The target was the RNAse P Rpr2/Rpp21 subunit domain containing protein from Theileria.

Target sequence: MSAEIDFDNLDSIFTFKSKKYNKPSEKNKFGQRVCFLLKSAQFFSTSNPNLSRFYIKELVEVCEKHLIRLSPKVKRKFCKGCYTYFVQGLNSHTTEPPDPVNNSDTNRSKTVKGNLAFLTCLMCTRTRAYPYKT

Starting minibinder sequence: MINKKLTREEVEKFIDIFMDYLRNGNGDDPEFLKEAIKLALRWFKAVLSEEDYEKLKKRYLEEAEKHPGDPEKLEEIIKEFLEEVLELFQ

This is the structural model for those sequences.
């Protein structure tokens, strides 16, 4: 799985959906809460998975309430369906296809060119695609 | 509710994460304090027996009501309750 979350760089973690709210004071205010929820979910991910899922559920609710968009890197750290924080090889599986033949480029929700990887939650079997780099 | 008993060392590490949240938060903001209290009580509930949780919750709320509008005292109270959680992990 990819690089760790940089908790010292809030712009790498989230943005607000409206540019009106991207003030430094608002960024820091919600950044502290978002970082705490992520750190807590990561901390409990193996020792108390139910508590970890609670923190991810709280994170999602905060983001919805305050119109926060999490970065793709952060979104790939947890399951959107059951809120499990991913620990590679324990509760998630990543499949990277060989060289780049995208599936059909017809009739699909488009947007991603190049190689796709698939992240599967082993707890609820939900799978999602994301762009693969190198 | 508790899937796996944490060691004292693990509880201490999470307390550091929670205290960092308190230290860097806006202690003058009633919404921040309300959220911090909510998260602290849920944390206690997740790691303690129901009996220990209810005792600690009752004491915490009683002590917090004595100091309305005093965020430094509320932080001190939360720290005290976190130390009591550490004692329960002995």
């Amino acid at each position: 799985m990819s690089a760790e979350i940089d908790f010292d760089n809030l712009d790498s973690i989230f943005t607000f959906k409206s540019k009106k709210y991207n003030k430094p004071s608002e960024k820091n205010k919600f950044g502290q809460r978002v970082c705490f929820l992520l750190k807590s979910a990561q901390f409990f991910s193996t020792s108390n998975p139910n508590l970890s899922r609670f923190y991810i559920k709280e994170l999602v609710e905060v983001c919805e309430k305050h119109l926060i968009r999490l970065s793709p890197k952060v979104k790939r750290k947890f399951c959107k369906g059951c809120y499990t924080y991913f620990v590679q090889g324990l509760n998630s599986h990543t499949t990277e296809p060989p060289d780049p033949v995208n599936n059909s480029d017809t009739n699909r929700s488009k947007t991603v060119k190049g190689n796709l990887a698939f992240l599967t939650c082993l707890m609820c079997t939900r799978t999602r695609a994301y762009p693969y780099k190198t | 509710m508790i899937n796996k008993k944490l060691t004292r060392e693990e509880v201490e590490k999470f307390i550091d994460i929670f205290m960092d949240y308190l230290r860097n938060g806006n202690g003058d903001d009633p919404e921040f304090l309300k959220e911090a209290i909510k998260l602290a009580l849920r944390w206690f509930k997740a790691v303690l027996s129901e009996e220990d949780y209810e005792k600690l919750k009752k004491r915490y709320l009683e002590e917090a009501e004595k100091h309305p509008g005093d965020p430094e005292k509320l932080e001190e109270i939360i720290k005290e309750f976190l130390e009591e959680v550490l004692e329960l992990f002995q």

All structures and binding outcomes described here were computed rather than measured.

The first step paired V11A with N24K and appeared, in the prediction, to improve binding. Binder position 11 made no steady contact before or after. On the first helix, Asn24 had only grazed the target's Asn28 and Gln32, whereas the longer lysine packed against Gln32. That reach may explain the gain, though the replacements were not tested separately. Both were carried forward in the template, the best design so far.

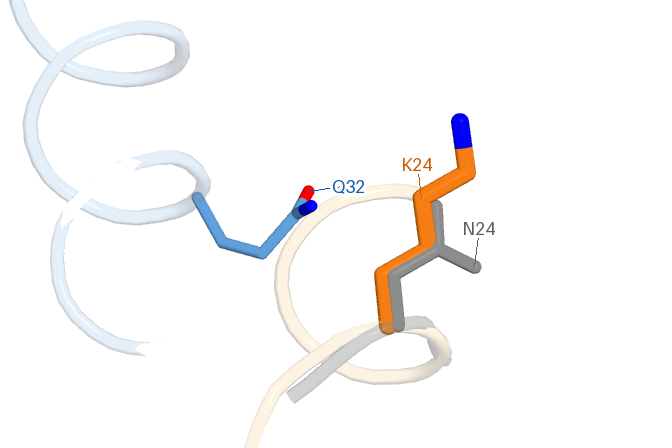
N24K beside the target's Gln32, with the old side chain gray, the new one orange and target residues blue. In every panel, a dashed line is a polar contact in that particular model; a bond that most other predictions lack is treated as absent in the text.

With E10D, F14V, L39W and R59K, the modelled grip was tighter than before, and the pose shifted. Asp10 settled against the target's Phe44, while Val14 kept Phe36 and Phe44 but gave up Ser40 and Phe43. On the second helix, Trp39 traded leucine's contacts with target Phe36, Leu37, Phe54 and Tyr55 for Arg33 and Val62. Position 59 stayed out of contact. Binder Lys24 gained a salt bridge to Asp8 and a backbone hydrogen bond to Asn28, and Lys4 a backbone bond to Asn48. All four replacements entered the template, with none separately credited.

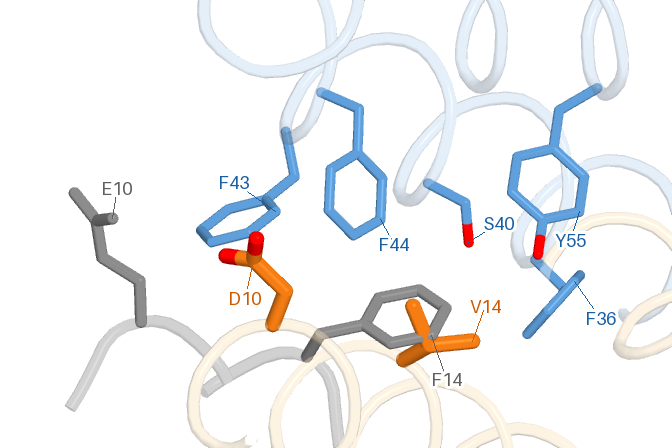
F14V and E10D with the target's Phe36, Ser40, Phe43, Phe44 and Tyr55.

The A36D change was predicted to hurt binding severely. Binder Ala36 had made no steady contact, and aspartate formed a salt bridge with the target's Arg33. However, the pose moved, and binder Lys24 lost its hold on Asn28 and Gln32. The new ion pair probably did not repay that rearrangement.

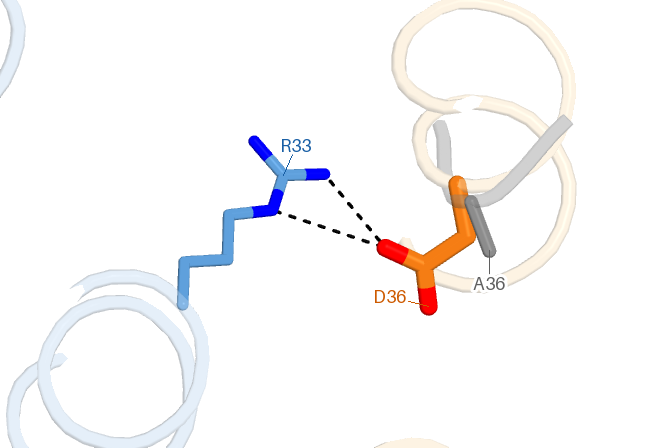
A36D near the target's Arg33.

A variant with K4N, D10Y, D20E and K24T was expected to bind much less tightly than the template. It could not be placed reliably on the target, so its contacts were unknown. The original residues had engaged target Asn48, Phe44, Lys39 and Asp8, among others, and the loss could not be traced to any one site.

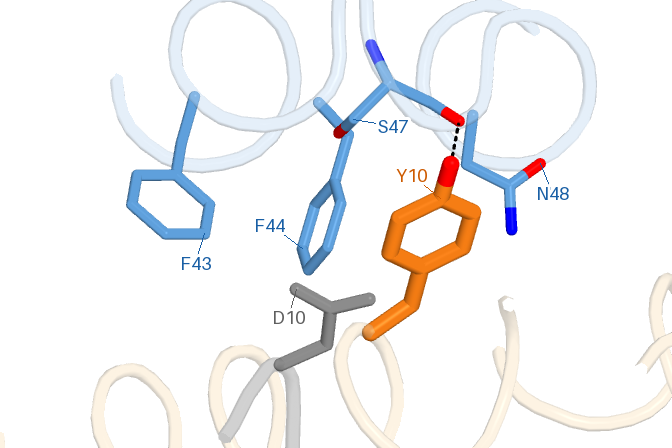
D10Y with the target's Phe43, Phe44, Ser47 and Asn48.

The binder carrying F18I and R42I fell far short of the template in computed binding, with no dependable pose. Phe18 had packed on the target's Phe36, and Arg42 had formed salt bridges with Glu58 and Glu61. Isoleucine offers neither a ring nor a charge, so either replacement could have contributed.

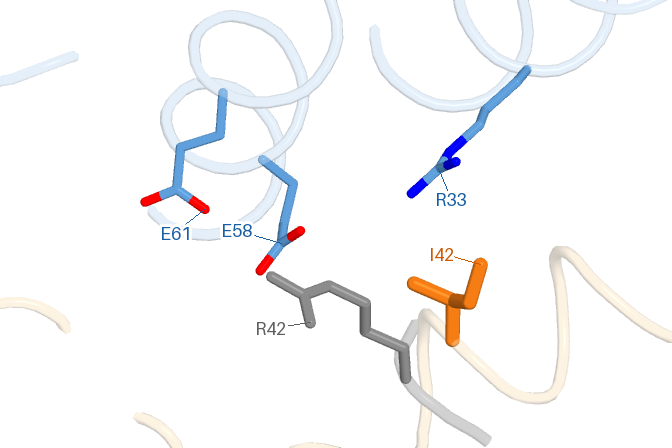
R42I with the target's Arg33, Glu58 and Glu61.

I17L appeared to have no real effect on predicted binding, and the template stood. Leucine preserved isoleucine's packing on the target's Phe36 and Lys39 and added Ser40, suggesting that either aliphatic shape suited this site.

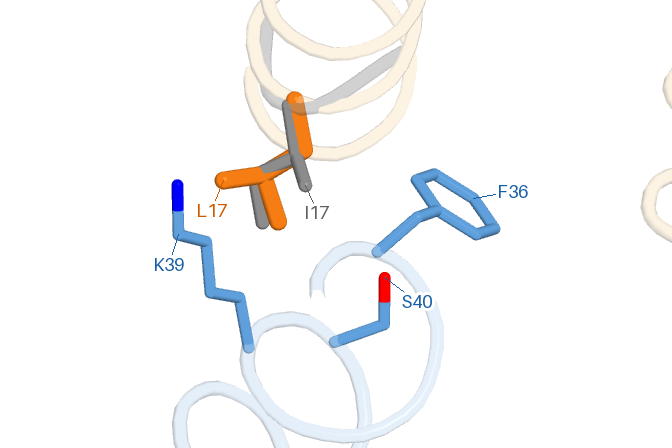
I17L against the target's Phe36, Lys39 and Ser40.

The W43M variant's modelled grip was about as tight as before, and it was not kept. Trp43 had packed on the target's Arg33, Phe36, Leu37 and Tyr55, with a backbone hydrogen bond to the last. Methionine retained only Phe36, but binder Trp39 now reached that ring too and perhaps compensated.

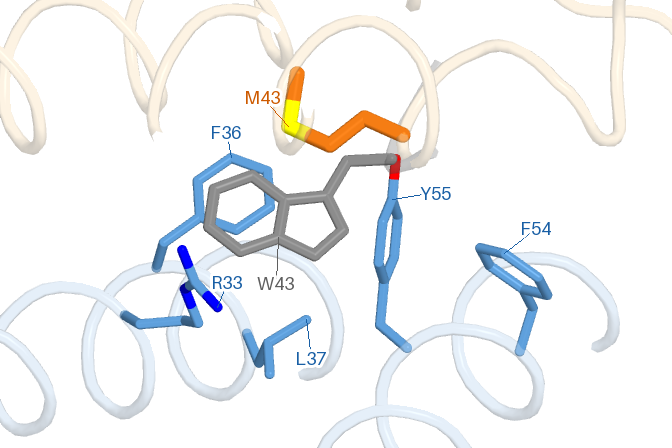
W43M with the target's Arg33, Phe36, Leu37, Phe54 and Tyr55.

The T7I change hurt predicted binding badly and left the pose uncertain. Thr7, in the binder's opening loop, had no steady target contact, so the contacts offered no explanation. Threonine often caps the start of a helix through its hydroxyl, a role that isoleucine could not have filled.

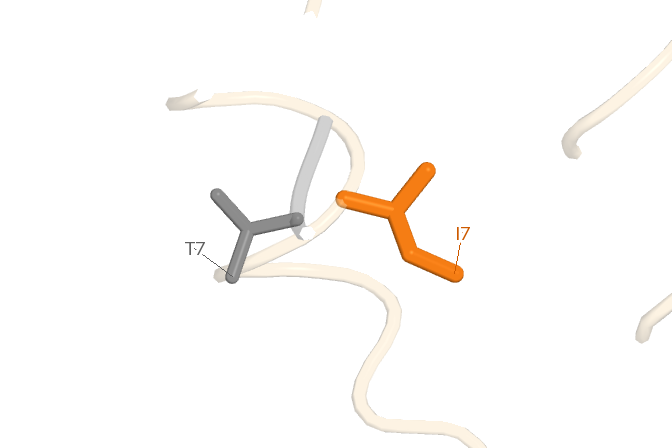
T7I, with no target residue close enough to be drawn.

Combining K24F and R42D gave a variant expected to bind far more weakly. Phe24 packed on the target's Leu10 in place of lysine's contacts with Asp8, Asn28 and Gln32. Asp42 paired with Arg33 but brought a negative charge near Glu58, formerly arginine's partner. Lost attraction and new repulsion plausibly combined, and the pose shifted.

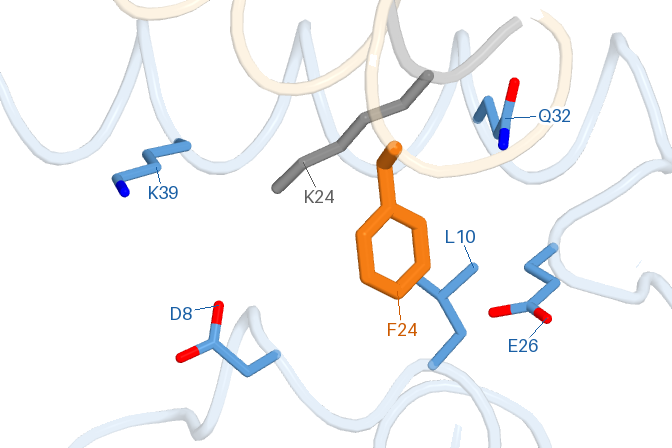
K24F with the target's Asp8, Leu10, Glu26, Gln32 and Lys39.

With V14Y and K24T, the binder greatly underperformed the template in the prediction. Tyr14 added packing on the target's Ser40 and Phe43 and hydrogen bonds to Ser40 and Tyr55. Thr24 made a backbone bond to Gln32 but lacked the bridge to Asp8. The larger ring may have forced the accompanying shift in pose, or the lysine may have been missed.

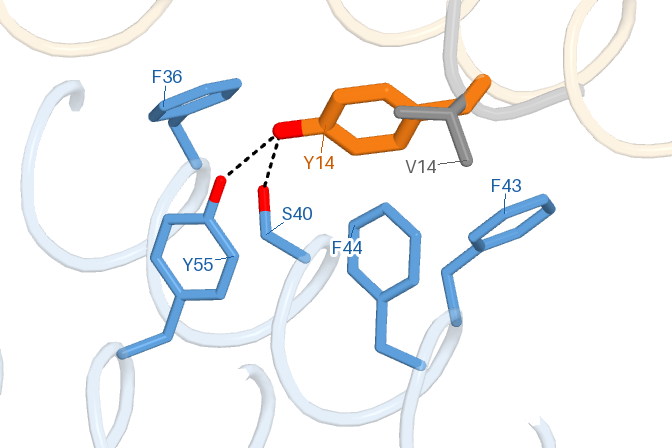
V14Y, with the old binder laid onto the new pose, beside the target's Phe36, Ser40, Phe43, Phe44 and Tyr55.

Together, K4L, D10Q, I17M and N26Y appeared to impair modelled binding sharply. Leu4 exchanged the bond to target Asn48 for packing on Asn50 and Leu51, and Gln10 stayed on Phe44. Met17 held Phe36 but left Lys39 for Ser40 and Phe43, while Tyr26 found no steady partner. These modest differences did not account for so large a loss.

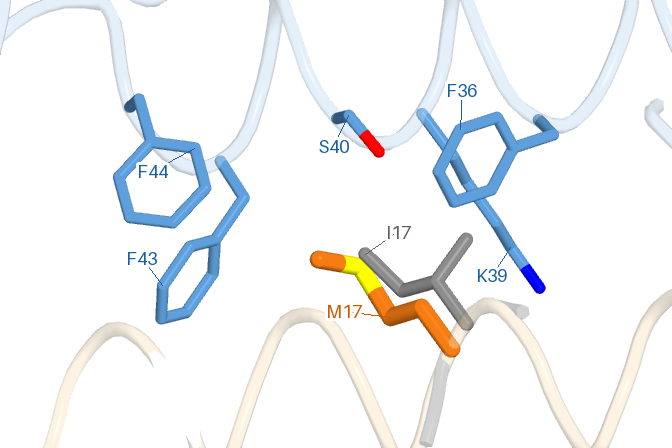
I17M with the target's Phe36, Lys39, Ser40, Phe43 and Phe44.

The K4M variant's predicted grip was essentially unchanged, so the template was retained. Methionine lost the backbone bond to the target's Asn48, while binder Glu35 gained a salt bridge to Arg33. The loop's bond therefore seemed dispensable.

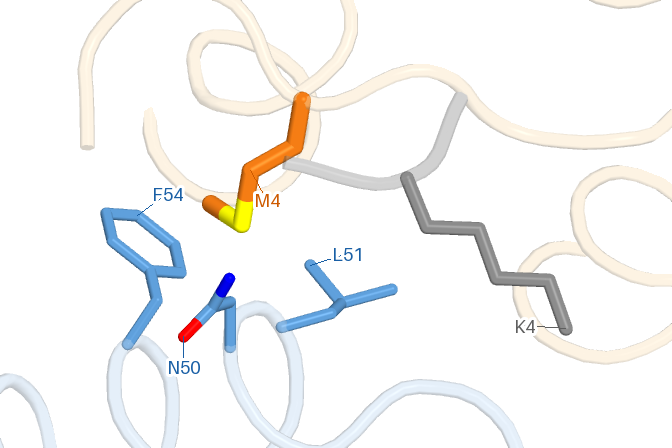
K4M, with the old binder laid onto the new pose, near the target's Asn50, Leu51 and Phe54.

The Y21W change was computed to be very damaging, and no trustworthy pose emerged. Tyr21, on the first helix, had packed against the target's Gln32 and Arg33. The wider indole may not have fitted the same space.

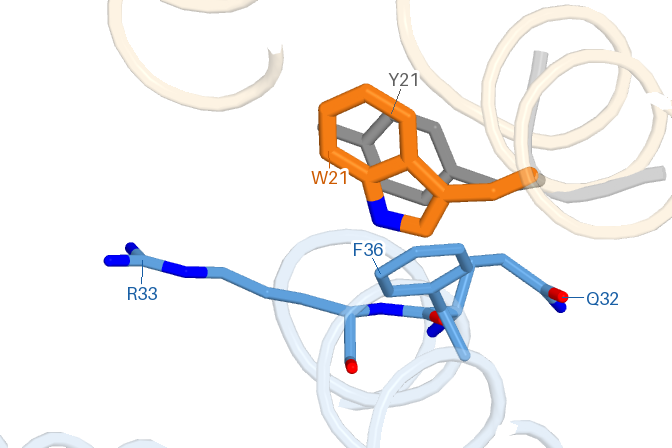
Y21W with the target's Gln32, Arg33 and Phe36.

A variant with N3Y, D20Y, R42M and A46R was expected to bind about as well as the template and was not adopted. Tyr3 made no steady contact, and Arg46 packed on the target's Phe54 as alanine had. Tyr20 and Met42 gave up the salt bridges to Lys39, Glu58 and Glu61. In a shifted pose, binder Tyr21 moved onto Cys35, Phe36 and Lys39, possibly offsetting those losses.

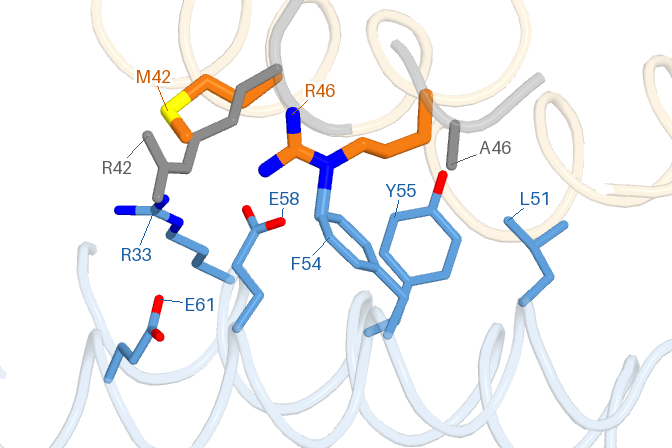
R42M and A46R with the target's Arg33, Leu51, Phe54, Tyr55, Glu58 and Glu61.

The binder carrying V47F outperformed the template in predicted binding and succeeded it. Val47, on the second helix, had packed on the target's Leu51, yet phenylalanine only brushed Leu51 and Tyr55. The Lys4 bond to target Asn48 and Ala46's packing on Phe54 also disappeared, so the contacts left the gain unexplained.

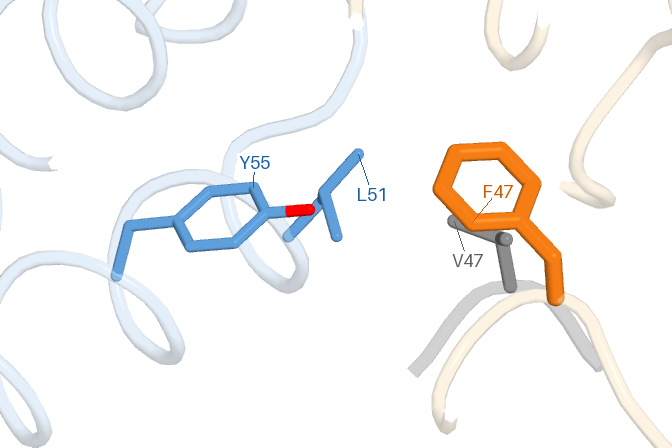
V47F near the target's Leu51 and Tyr55.

A11I appeared to leave computed binding unchanged and was not carried forward. Neither side chain touched the target steadily, consistent with a tolerant position outside the interface.

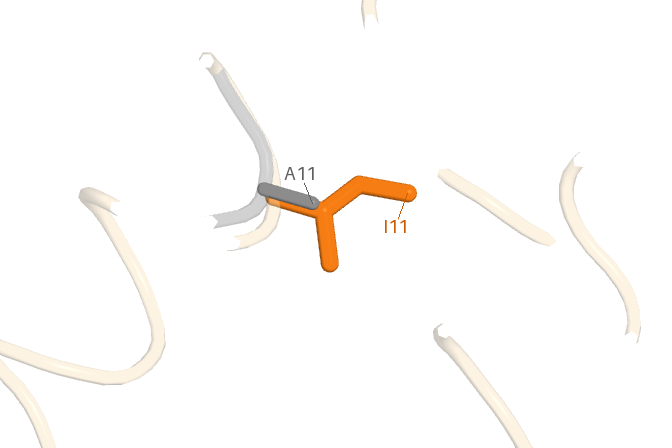
A11I, with no target residue near enough to be drawn.

With K4N, I17N, F18I and E35Q, the modelled grip was far looser and the pose unresolved. Lys4 no longer had a contact to lose, but Ile17 and Phe18 had both packed on the target's Phe36, and Glu35 had paired with Arg33. A polar residue and a missing ring beside Phe36 were plausible causes, as was the lost charge.

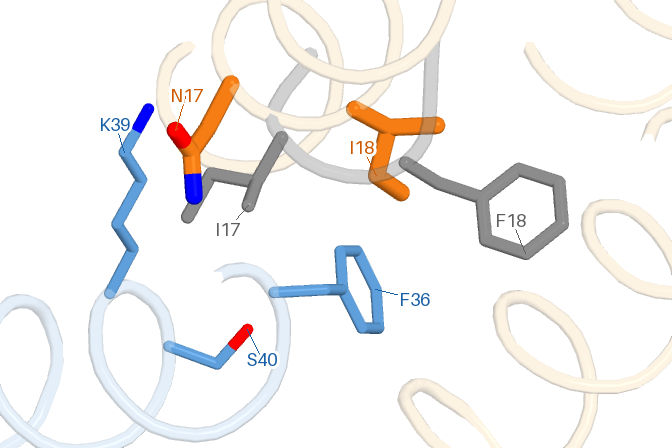
I17N and F18I with the target's Phe36, Lys39 and Ser40.

The combination of M1D, I2E, K13W and I17Y hurt predicted binding greatly and yielded no reliable complex. The two terminal residues had made no steady contact. Lys13 had lain on the target's Phe43 and Phe44, and Ile17 on Phe36, Lys39 and Ser40, so bulky rings there may have crowded the interface.

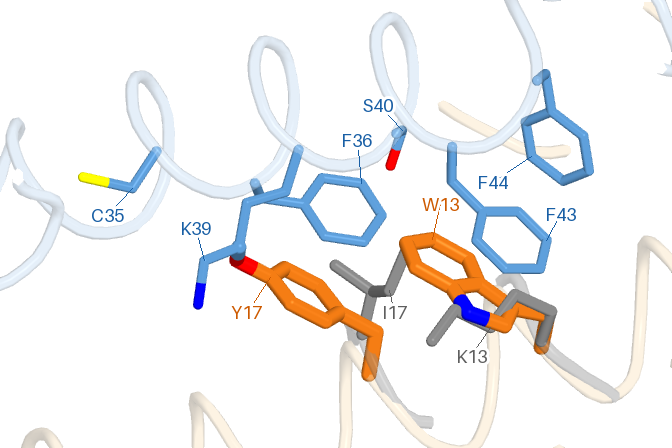
I17Y and K13W with the target's Cys35, Phe36, Lys39, Ser40, Phe43 and Phe44.

The best design overall carried E10D, V11A, F14V, N24K, L39W, V47F and R59K. It had a confidently modelled interface and was predicted to bind far better than the starting binder.

Final sequence: MINKKLTREDAEKVIDIFMDYLRKGNGDDPEFLKEAIKWALRWFKAFLSEEDYEKLKKKYLEEAEKHPGDPEKLEEIIKEFLEEVLELFQ

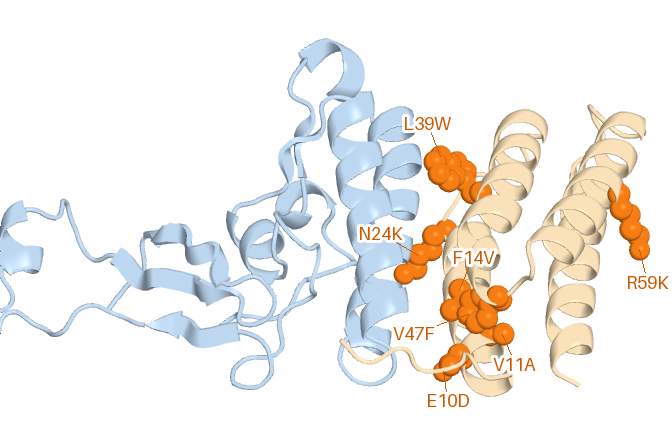
The final complex, with the target pale blue, the binder pale orange and side chains that differ from the start as orange spheres.

For this target, the predictions favored nonpolar cover over Phe36, Phe43 and Phe44. The binder supplied it with Val14, isoleucine or leucine at 17, Phe18, the aliphatic stem of Lys13, and tryptophan or methionine at 43. Tyr21 and Trp39 packed on the target's Arg33, and phenylalanine was preferred to valine at binder position 47.

Around this patch, the favored design matched charges: binder Lys24 with target Asp8, Asp20 with Lys39, Glu35 with Arg33, and Arg42 with Glu58 and Glu61. Every variant lacking the acquired Lys24 fared much worse, though always alongside other replacements, whereas the bridges from positions 20 and 42 proved expendable in one combination.

The predictions argued most directly against aspartate at binder position 36, isoleucine at 7 and tryptophan at 21. Evidence from combined replacements also cautioned against isoleucine at 18, an acid at 42, tyrosine at 14, and polar or aromatic residues at 17. Added contacts were a poor guide by themselves, especially when the pose shifted and established ones were lost.